# Fitting a helical minibinder to a bacterial four helix bundle

A binder for this site must cover two unlike surfaces at once. One is a helical face that mixes aromatic and aliphatic side chains with polar and basic ones. The other is a neighbouring loop with exposed backbone and both positive and negative charges. The chemical problem is to bury nonpolar surface without crowding it or depriving polar groups of partners.

The target is a bacterial four helix bundle protein, possibly one domain of a longer chain: MGKQYTDLDVWKNSRSLANKIYEITKGFPKEEIFGLTSQMRRAGVSIPSNIAEGCGRQYSKDAIQFFFVARGSLYELETQLYIASDQGYISIDEITKCLEEVTKCKQLINGFIIYYKSLKARTTNND

The starting design is a minibinder of 64 residues: MKMTRSEIFEFASVMQRAYYLVRRYLETGGKEVSAEEVKKILAKVKELAEKYGLDAEQLIKELF

Predicted starting complex, target first:
Amino acid sequence: MGKQYTDLDVWKNSRSLANKIYEITKGFPKEEIFGLTSQMRRAGVSIPSNIAEGCGRQYSKDAIQFFFVARGSLYELETQLYIASDQGYISIDEITKCLEEVTKCKQLINGFIIYYKSLKARTTNND
Amino acid sequence: MKMTRSEIFEFASVMQRAYYLVRRYLETGGKEVSAEEVKKILAKVKELAEKYGLDAEQLIKELF
């Protein structure tokens, strides 16, 4: 009964965030289908996808690159949420709740990255 | 020591939670996360780091 990557809070929370982005973007204007709607959904899905892909890598040095991409997608999505709010597509209450989830995911991924850097350093410095 | 994939993920789970709890403690002045909760998770980080040959002091330093 070993722990799987699907048990990790960072993966679960980023999956939940991606689902929330799909829900919130359903209300966006139709002209955004190939604009902000599609971009935000892609960024949202990218976060848990890159976490999963990194977890599948044999070497910590390879894994961590995917975690950097996931963190980058969190910042991309955060920016897109502000833009959506500026356009009036989402309310102040909606963006506040989404940003809380983004912040939680950032903090979880940062702890994950610290850990994988330590794993990488151990194999590099191991006698 | 060589870690199984499950052990890697168990420690990763502790590290992601440790970072989250430390940052929330610092950012809210202890209003959402108590000092006791922080002490417990840092002790767990230290325990696992010692078990698996990682630098506990460096890991804990990076959380702050």
């Amino acid at each position: 009964m070993g722990k799987q990557y699907t048990d990790l809070d960072v993966w679960k929370n980023s999956r939940s965030l991606a689902n929330k982005i799909y829900e919130i973007t359903k209300g966006f204007p139709k002209e955004e289908i190939f604009g902000l709607t599609s971009q935000m959904r892609r960024a949202g899905v990218s976060i848990p996808s890159n976490i999963a892909e990194g977890c599948g890598r044999q070497y910590s040095k390879d894994a961590i690159q995917f975690f950097f991409v996931a963190r980058g997608s969190l910042y991309e999505l955060e920016t897109q949420l502000y833009i959506a709010s500026d356009q009036g597509y989402i309310s102040i209450d909606e963006i506040t709740k989404c940003l809380e989830e983004v912040t939680k995911c950032k903090q979880l991924i940062n702890g994950f990255i610290i850990y994988y850097k330590s794993l990488k350093a151990r194999t590099t410095n191991n006698d | 020591m060589k870690m199984t994939r499950s052990e890697i993920f168990e420690f990763a789970s502790v590290m992601q939670r440790a970072y989250y709890l430390v940052r929330r403690y610092l950012e809210t002045g202890g209003k959402e996360v108590s000092a006791e909760e922080v002490k417990k998770i840092l002790a767990k980080v230290k325990e696992l780091a010692e078990k698996y040959g990682l630098d506990a002091e460096q890991l804990i330093k990076e959380l702050f």

All structures and binding changes described here are computed, and none has been confirmed by measurement.

The binder's first helix lies across the site, running from the target's amino-terminal loop past target Tyr115 toward Gln107. Its third helix approaches target Ile114 and Ser118. Each variant is made from, and compared with, the best design so far, called the template. Edits always refer to the binder.

## Along the first helix

The first edit is Q16G. Binder Gln16, midway along helix 1, rests against target Asp9, Val10 and Leu108 and hydrogen bonds to the Val10 backbone. The predicted consequence is stronger binding, and this variant becomes the template.

Gly16 only grazes target Gln107, Leu108, Gly111 and Phe112, while binder Met15 gains contact with Gly111. Binder Ile8 loses its backbone hydrogen bond to target Tyr115, and contacts from binder Ser13 and Leu59 fade. Removing the side chain may let the helices sit closer, which could outweigh these losses.

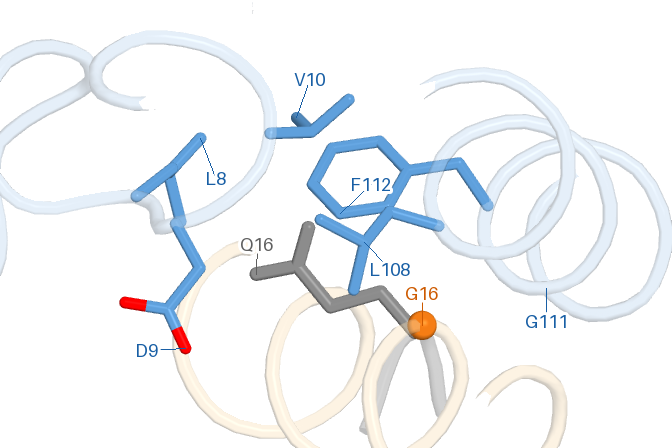
Q16G near target Val10, Leu108, Gly111 and Phe112, with the old side chain gray, the new one orange and target residues blue. Throughout, dashed lines are the polar contacts of just the one model drawn; the text follows the consensus of the predictions, so the two can differ.

The next variant, F9L/Y20L, changes two aromatic residues on helix 1. Binder Phe9 touches target Lys3, Gln4, Tyr5 and Cys55, and binder Tyr20 touches target Lys104 and Gln107. As a result of the pair, predicted affinity increases, and both edits join the template.

Leu9 exchanges target Tyr5 for Leu8, and Leu20 adds target Leu108. Binder Ile8 regains its contact and hydrogen bond with target Tyr115. The smaller, nonpolar leucines may fit more comfortably, although neither edit can be credited alone.

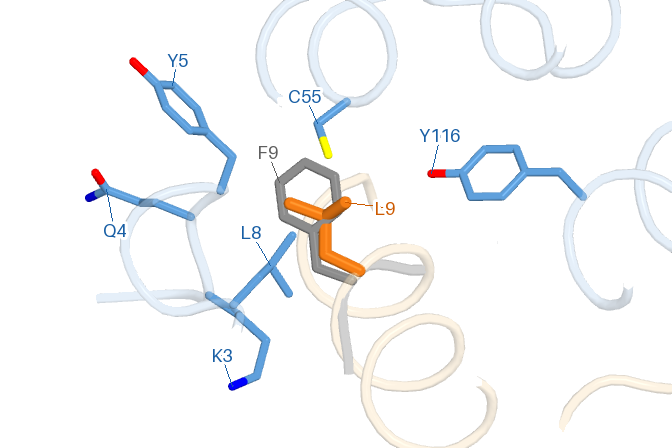
F9L among target Lys3, Gln4, Tyr5, Leu8 and Cys55.

In F11Y/R23F, the residues replaced are binder Phe11, which lies against target Tyr115, and binder Arg23, which lies against target Gln107. Applied to the template, these edits are predicted to disfavor binding.

Tyr11 keeps its partner, and Phe23 adds target Thr103. However, binder Arg24 now sits near target Lys104, and binder Ile8 parts from Tyr115. Repulsion between the positive charges may contribute, but the two edits cannot be separated.

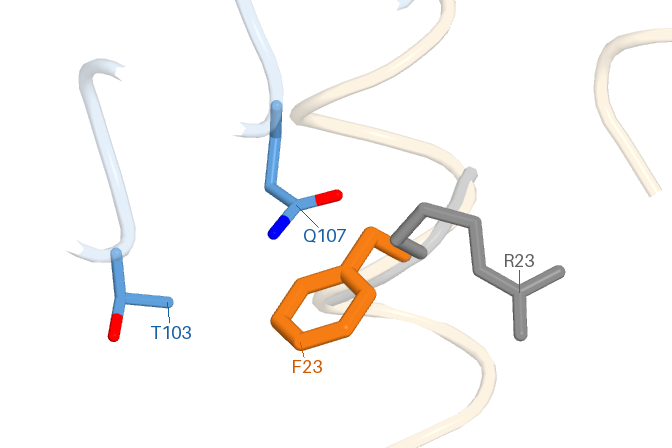
R23F beside target Thr103 and Gln107.

L9E places an acid where binder Leu9 meets target Lys3, Gln4, Leu8 and Cys55. The computed verdict is that binding worsens.

The binder shifts. Glu9 retains target Leu8 and hydrogen bonds to the backbone of target Asp9, but lies close to that residue's negative charge. Binder Ser6 loses its hold on target Gly2 and Lys3. A carboxylate is costly to strip of water and probably suits the leucine's niche poorly.

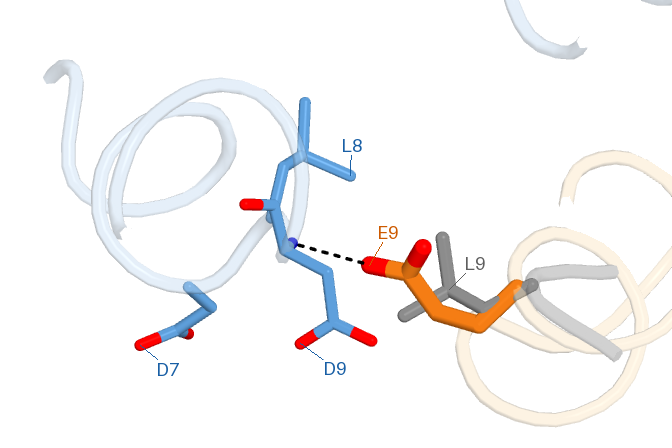
L9E near target Asp7, Leu8 and Asp9, with the old binder laid onto the new pose.

## The third helix and the edge beside the target's loops

L63F enlarges binder Leu63, a helix 3 residue in faint contact with target Ile114. Predicted binding stays put, so the template is retained.

Phe63 makes fuller contact with Ile114, while binder Met1 loses a backbone hydrogen bond to target Arg122. There seems to be room for a ring here, but little reward for it.

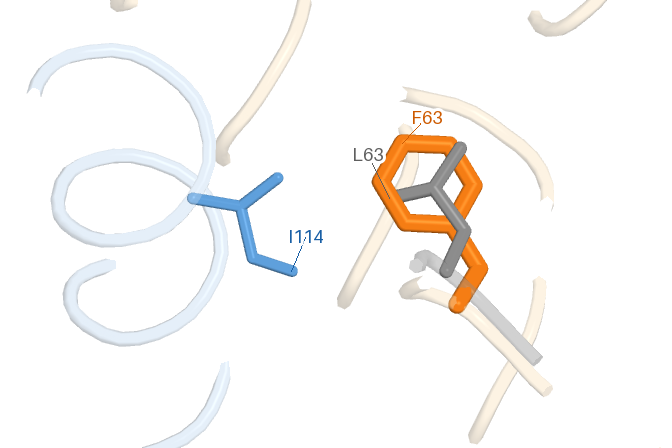
L63F next to target Ile114.

E10N removes the charge from binder Glu10, a helix 1 residue that just brushes target Lys3. The sequence containing it is expected to bind with about the same tightness.

Asn10 settles against Lys3. Opposite charges near an exposed edge are screened by water, which may explain why the acid is dispensable.

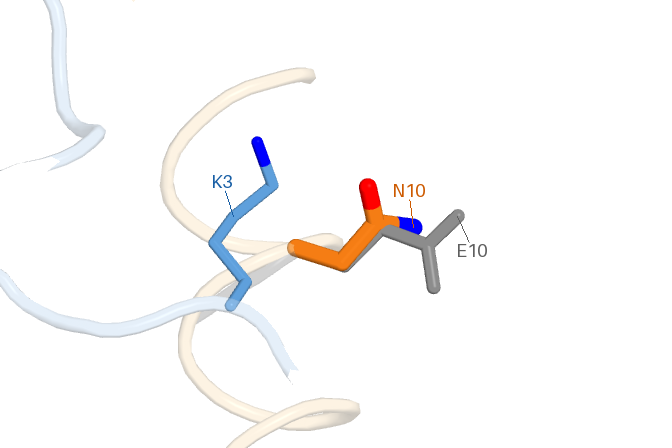
E10N beside target Lys3.

L59Q makes a helix 3 position polar. In the template, binder Leu59 lightly touches target Ile114, Tyr115 and Ser118. The consequence in the model is weakened binding.

Gln59 forms a hydrogen bond with Ser118, but binder Ile8 loses its contact and hydrogen bond with Tyr115. Leucine may help support the nonpolar cluster around that ring, a role for which a new hydrogen bond would be a poor exchange.

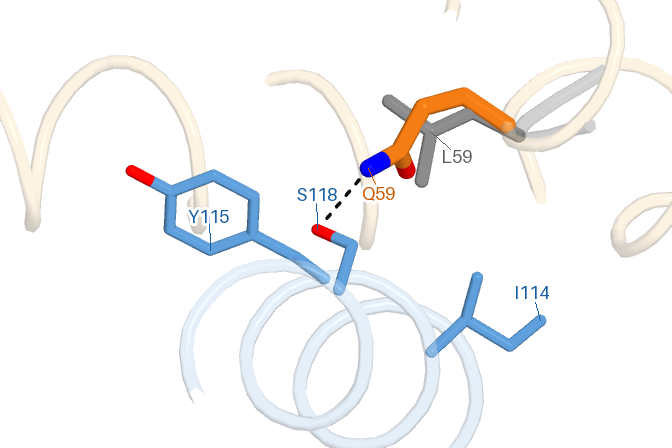
L59Q facing target Ile114, Tyr115 and Ser118.

R5Q alters binder Arg5, early in helix 1, which hydrogen bonds to the backbone of target Gly56. With this edit, computed affinity holds.

Gln5 bonds to the backbone of target Cys55 instead, and the link from binder Met1 to target Arg122 disappears. Either side chain can donate a hydrogen bond, so the positive charge appears unnecessary.

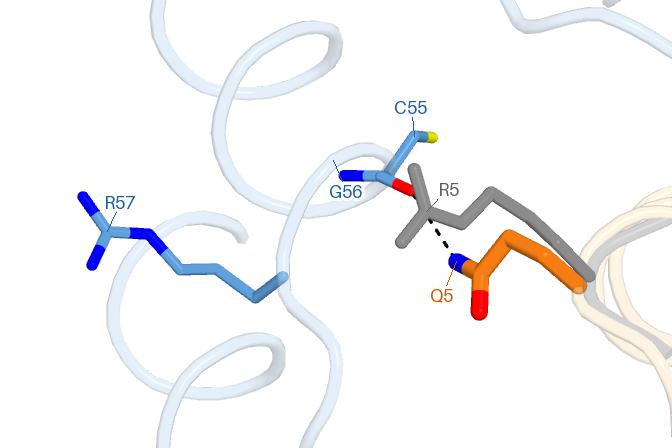
R5Q near target Cys55, Gly56 and Arg57.

E10V returns to binder Glu10 and its slight contact with target Lys3, this time with a branched nonpolar residue. Applied to the template, it is predicted to be neutral for binding.

Val10 of the binder leans on Lys3. Since an acid, an amide and a hydrocarbon fare alike, this position probably contributes little.

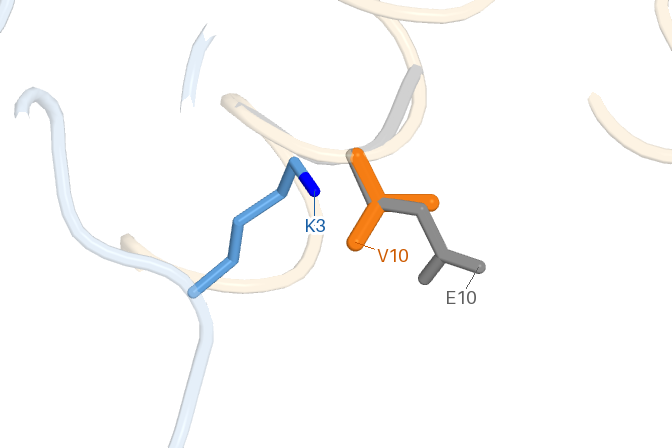
E10V beside target Lys3.

## The helical face and its rim

A12I/E62M combines edits on two helices. Binder Ala12, on helix 1, sits against target Phe112 and Tyr115, while binder Glu62, on helix 3, touches target Ile114. The modelled verdict is that binding worsens greatly.

The binder moves to a different pose. Ile12 adds target Gly111, and Met62 meets target Lys117 instead of Ile114. Binder Arg5 gains a salt bridge to target Asp7, but binder Ser6 releases the target's loop. Isoleucine may be too bulky for the alanine's place, although the edit at 62 could share responsibility.

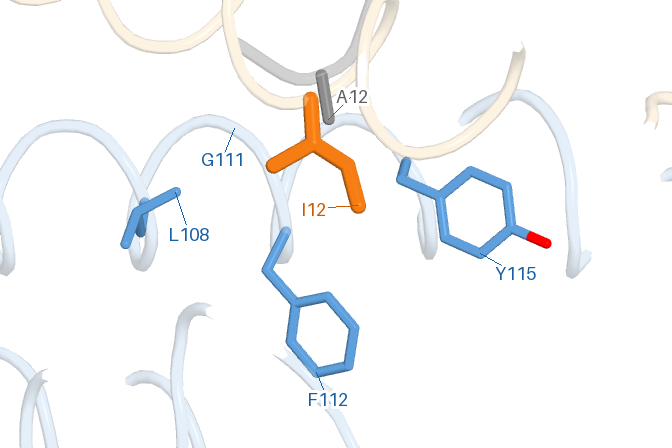
A12I among target Leu108, Gly111, Phe112 and Tyr115, with the old binder laid onto the new pose.

L63N puts a small amide in place of binder Leu63, on the fringe of target Ile114. Predicted binding goes down.

Asn63 and binder Phe64 both reach Ile114, but binder Glu62 leaves it. Binder Leu54 loses target Leu119, and the Ile8 hydrogen bond is also lost. Because phenylalanine is tolerated and asparagine is not, a nonpolar residue here may help keep helix 3 in place.

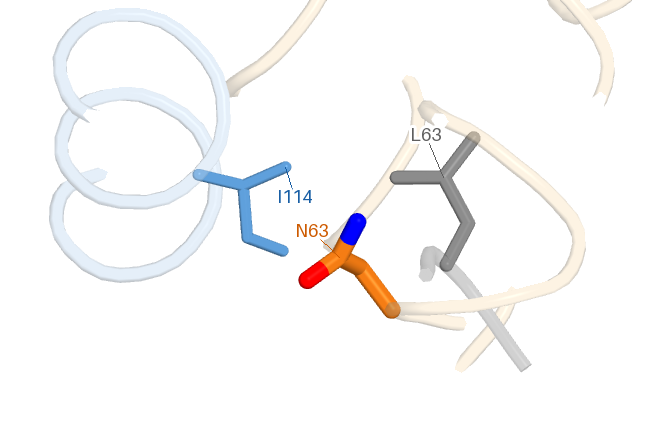
L63N by target Ile114, with the old binder laid onto the new pose.

E27D shortens binder Glu27, late in helix 1, which only skims target Gln107. This sequence is expected to bind about as tightly as the template.

Asp27 remains just as marginal, suggesting that side chain length matters little this far out.

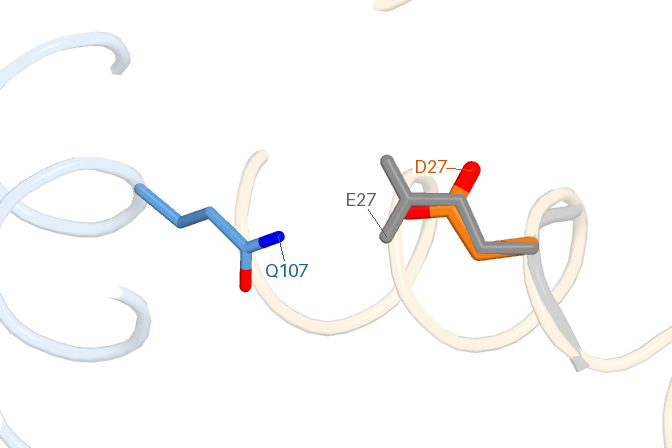
E27D near target Gln107.

G53Y adds a ring in the loop after helix 2, where binder Gly53 has a glancing contact with target Arg122. The predicted consequence is preserved binding.

Tyr53 finds no lasting partner on the target, so its added surface apparently goes unused.

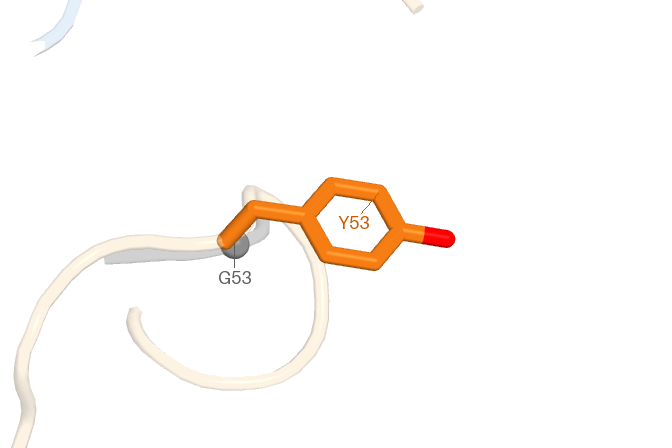
G53Y, with no target residue close enough to be drawn.

R23Q/F64R replaces binder Arg23, which lies against target Gln107, and the terminal Phe64, which has no consistent target contact. Computed affinity holds after these edits.

Gln23 merely brushes Gln107, and Arg64 remains unengaged. Unless the edits offset each other, neither original side chain is essential.

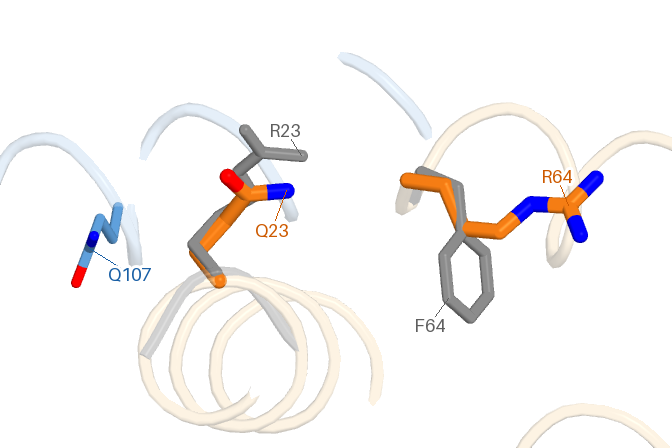
R23Q and F64R, with target Gln107 drawn.

## From the central patch to the amino termini

M15L/R23G changes binder Met15, which spans target Gly111, Ile114 and Tyr115, along with Arg23 beside target Gln107. Applied to the template, the pair is predicted to disfavor binding strongly.

Leu15 no longer reaches Ile114, and Gly23 scarcely meets Gln107. The backbone hydrogen bonds from binder Met1 and Ile8 are lost. Since loosening the Gln107 contact is tolerated in R23Q/F64R, methionine's long, flexible reach may be what is missed. Glycine could also destabilize the helix, so the cause remains open.

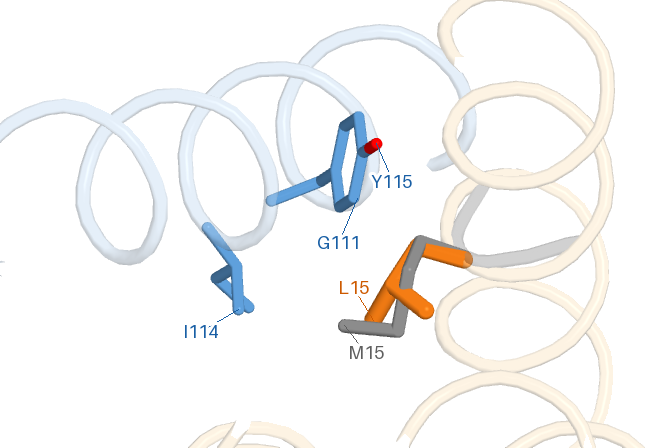
M15L against target Gly111, Ile114 and Tyr115.

S6Y/A12Y introduces two rings on helix 1. Binder Ser6 touches target Gly2 and hydrogen bonds to the Lys3 backbone, and binder Ala12 faces target Phe112 and Tyr115. The computed verdict is much worse binding.

Tyr6 touches Gly2 and Lys3 but lacks the hydrogen bond. Tyr12 extends to target Cys55, Gln58 and Phe67, while binder Ile8 loses Tyr115. The extra contacts may signal crowding. Both variants that enlarge position 12 fare very poorly, though each carries a second edit.

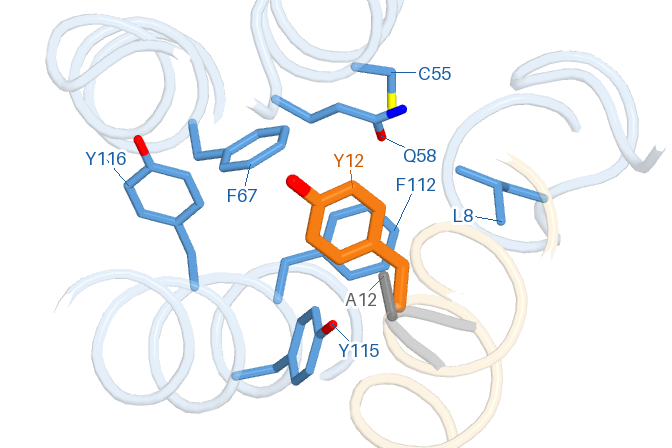
A12Y among target Cys55, Gln58, Phe67, Phe112 and Tyr115.

L9Y restores an aromatic ring where binder Leu9 contacts target Lys3, Gln4, Leu8 and Cys55. Binding is predicted to go down.

Tyr9 keeps those partners, adds target Tyr5 and hydrogen bonds to the Cys55 backbone. Yet binder Ile8 again separates from target Tyr115. The larger side chain may improve its own contacts at the expense of its neighbour's fit.

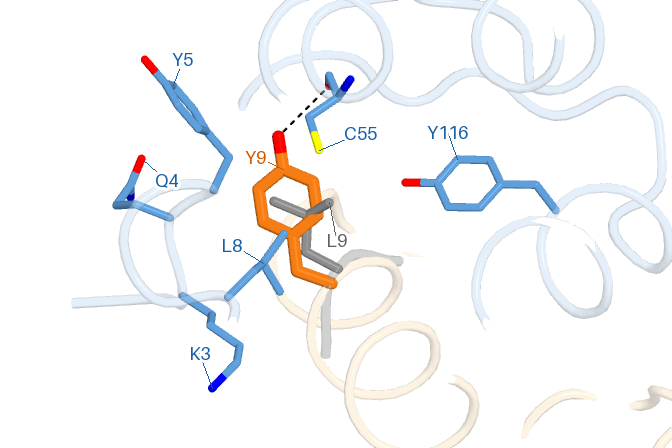
L9Y among target Lys3, Gln4, Tyr5, Leu8 and Cys55.

M3E puts an acid in the binder's opening loop, where Met3 loosely borders target Tyr115, Leu119 and Arg122. The sequence containing it is predicted to bind more tightly and becomes the template.

Glu3 forms a salt bridge with Arg122, and binder Leu59 closes on target Ile114. A defined charge pair probably offers more than the methionine's loose contacts. The backbone hydrogen bonds from binder Met1 and Ile8 vanish here too, so their loss alone is a poor guide to outcome.

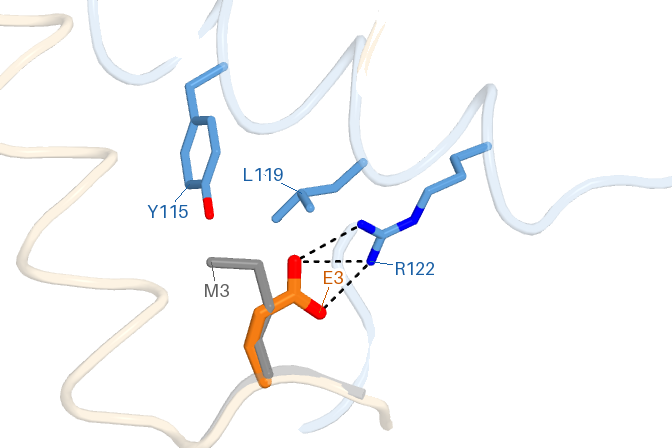
M3E near target Tyr115, Leu119 and Arg122.

L9K brings a positive charge to binder Leu9's position among target Lys3, Gln4, Leu8 and Cys55. The modelled consequence is greatly weakened binding.

Lys9 abandons these partners and touches target Asp7 instead, and binder Ile8 loses contact with target Tyr115. As with glutamate, the charged side chain probably cannot be accommodated where leucine fits.

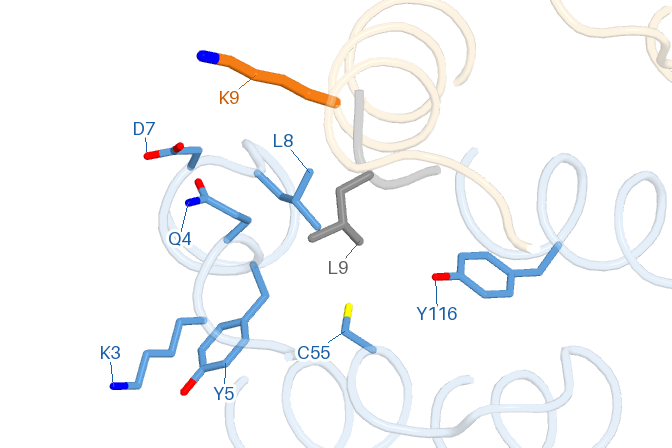
L9K near target Lys3, Gln4, Asp7, Leu8 and Cys55.

## The assembled interface

The best design overall carries M3E/F9L/Q16G/Y20L. It is predicted to bind far better than the starting design, with a confidently modelled interface.

Its sequence is: MKETRSEILEFASVMGRAYLLVRRYLETGGKEVSAEEVKKILAKVKELAEKYGLDAEQLIKELF

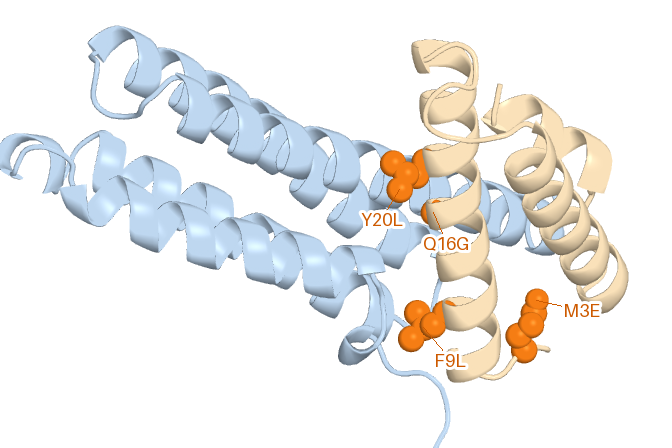
The final complex, with the target pale blue, the binder pale orange and side chains that differ from the start shown as orange spheres.

## What this target wants from a binder

The predictions favor a close nonpolar fit along helix 1. Binder Ile8, Phe11, Ala12 and Met15 surround target Tyr115, while Tyr19 and Leu20 continue the interface toward target Gln107 and Leu108. Glycine is favored over glutamine at binder position 16. Keeping Ala12 small and Met15 long also looks advisable, although that evidence comes from paired edits.

Beside the target's amino-terminal loop, the predictions favor leucine at binder position 9 over tyrosine or either charge, with binder Ser6 supplying a hydrogen bond. At the target's Arg122, they favor an acid at binder position 3, with binder Tyr52 and Leu54 close by. Binder positions 59 and 63, near target Ile114, do better with nonpolar side chains than with amides. Positions 5, 10, 27 and 53 tolerate the replacements tried.

The changes to avoid, on these predictions, are charge at position 9, polar residues in the helix 3 cluster, and bulk that gains local contacts while displacing the rest of the interface.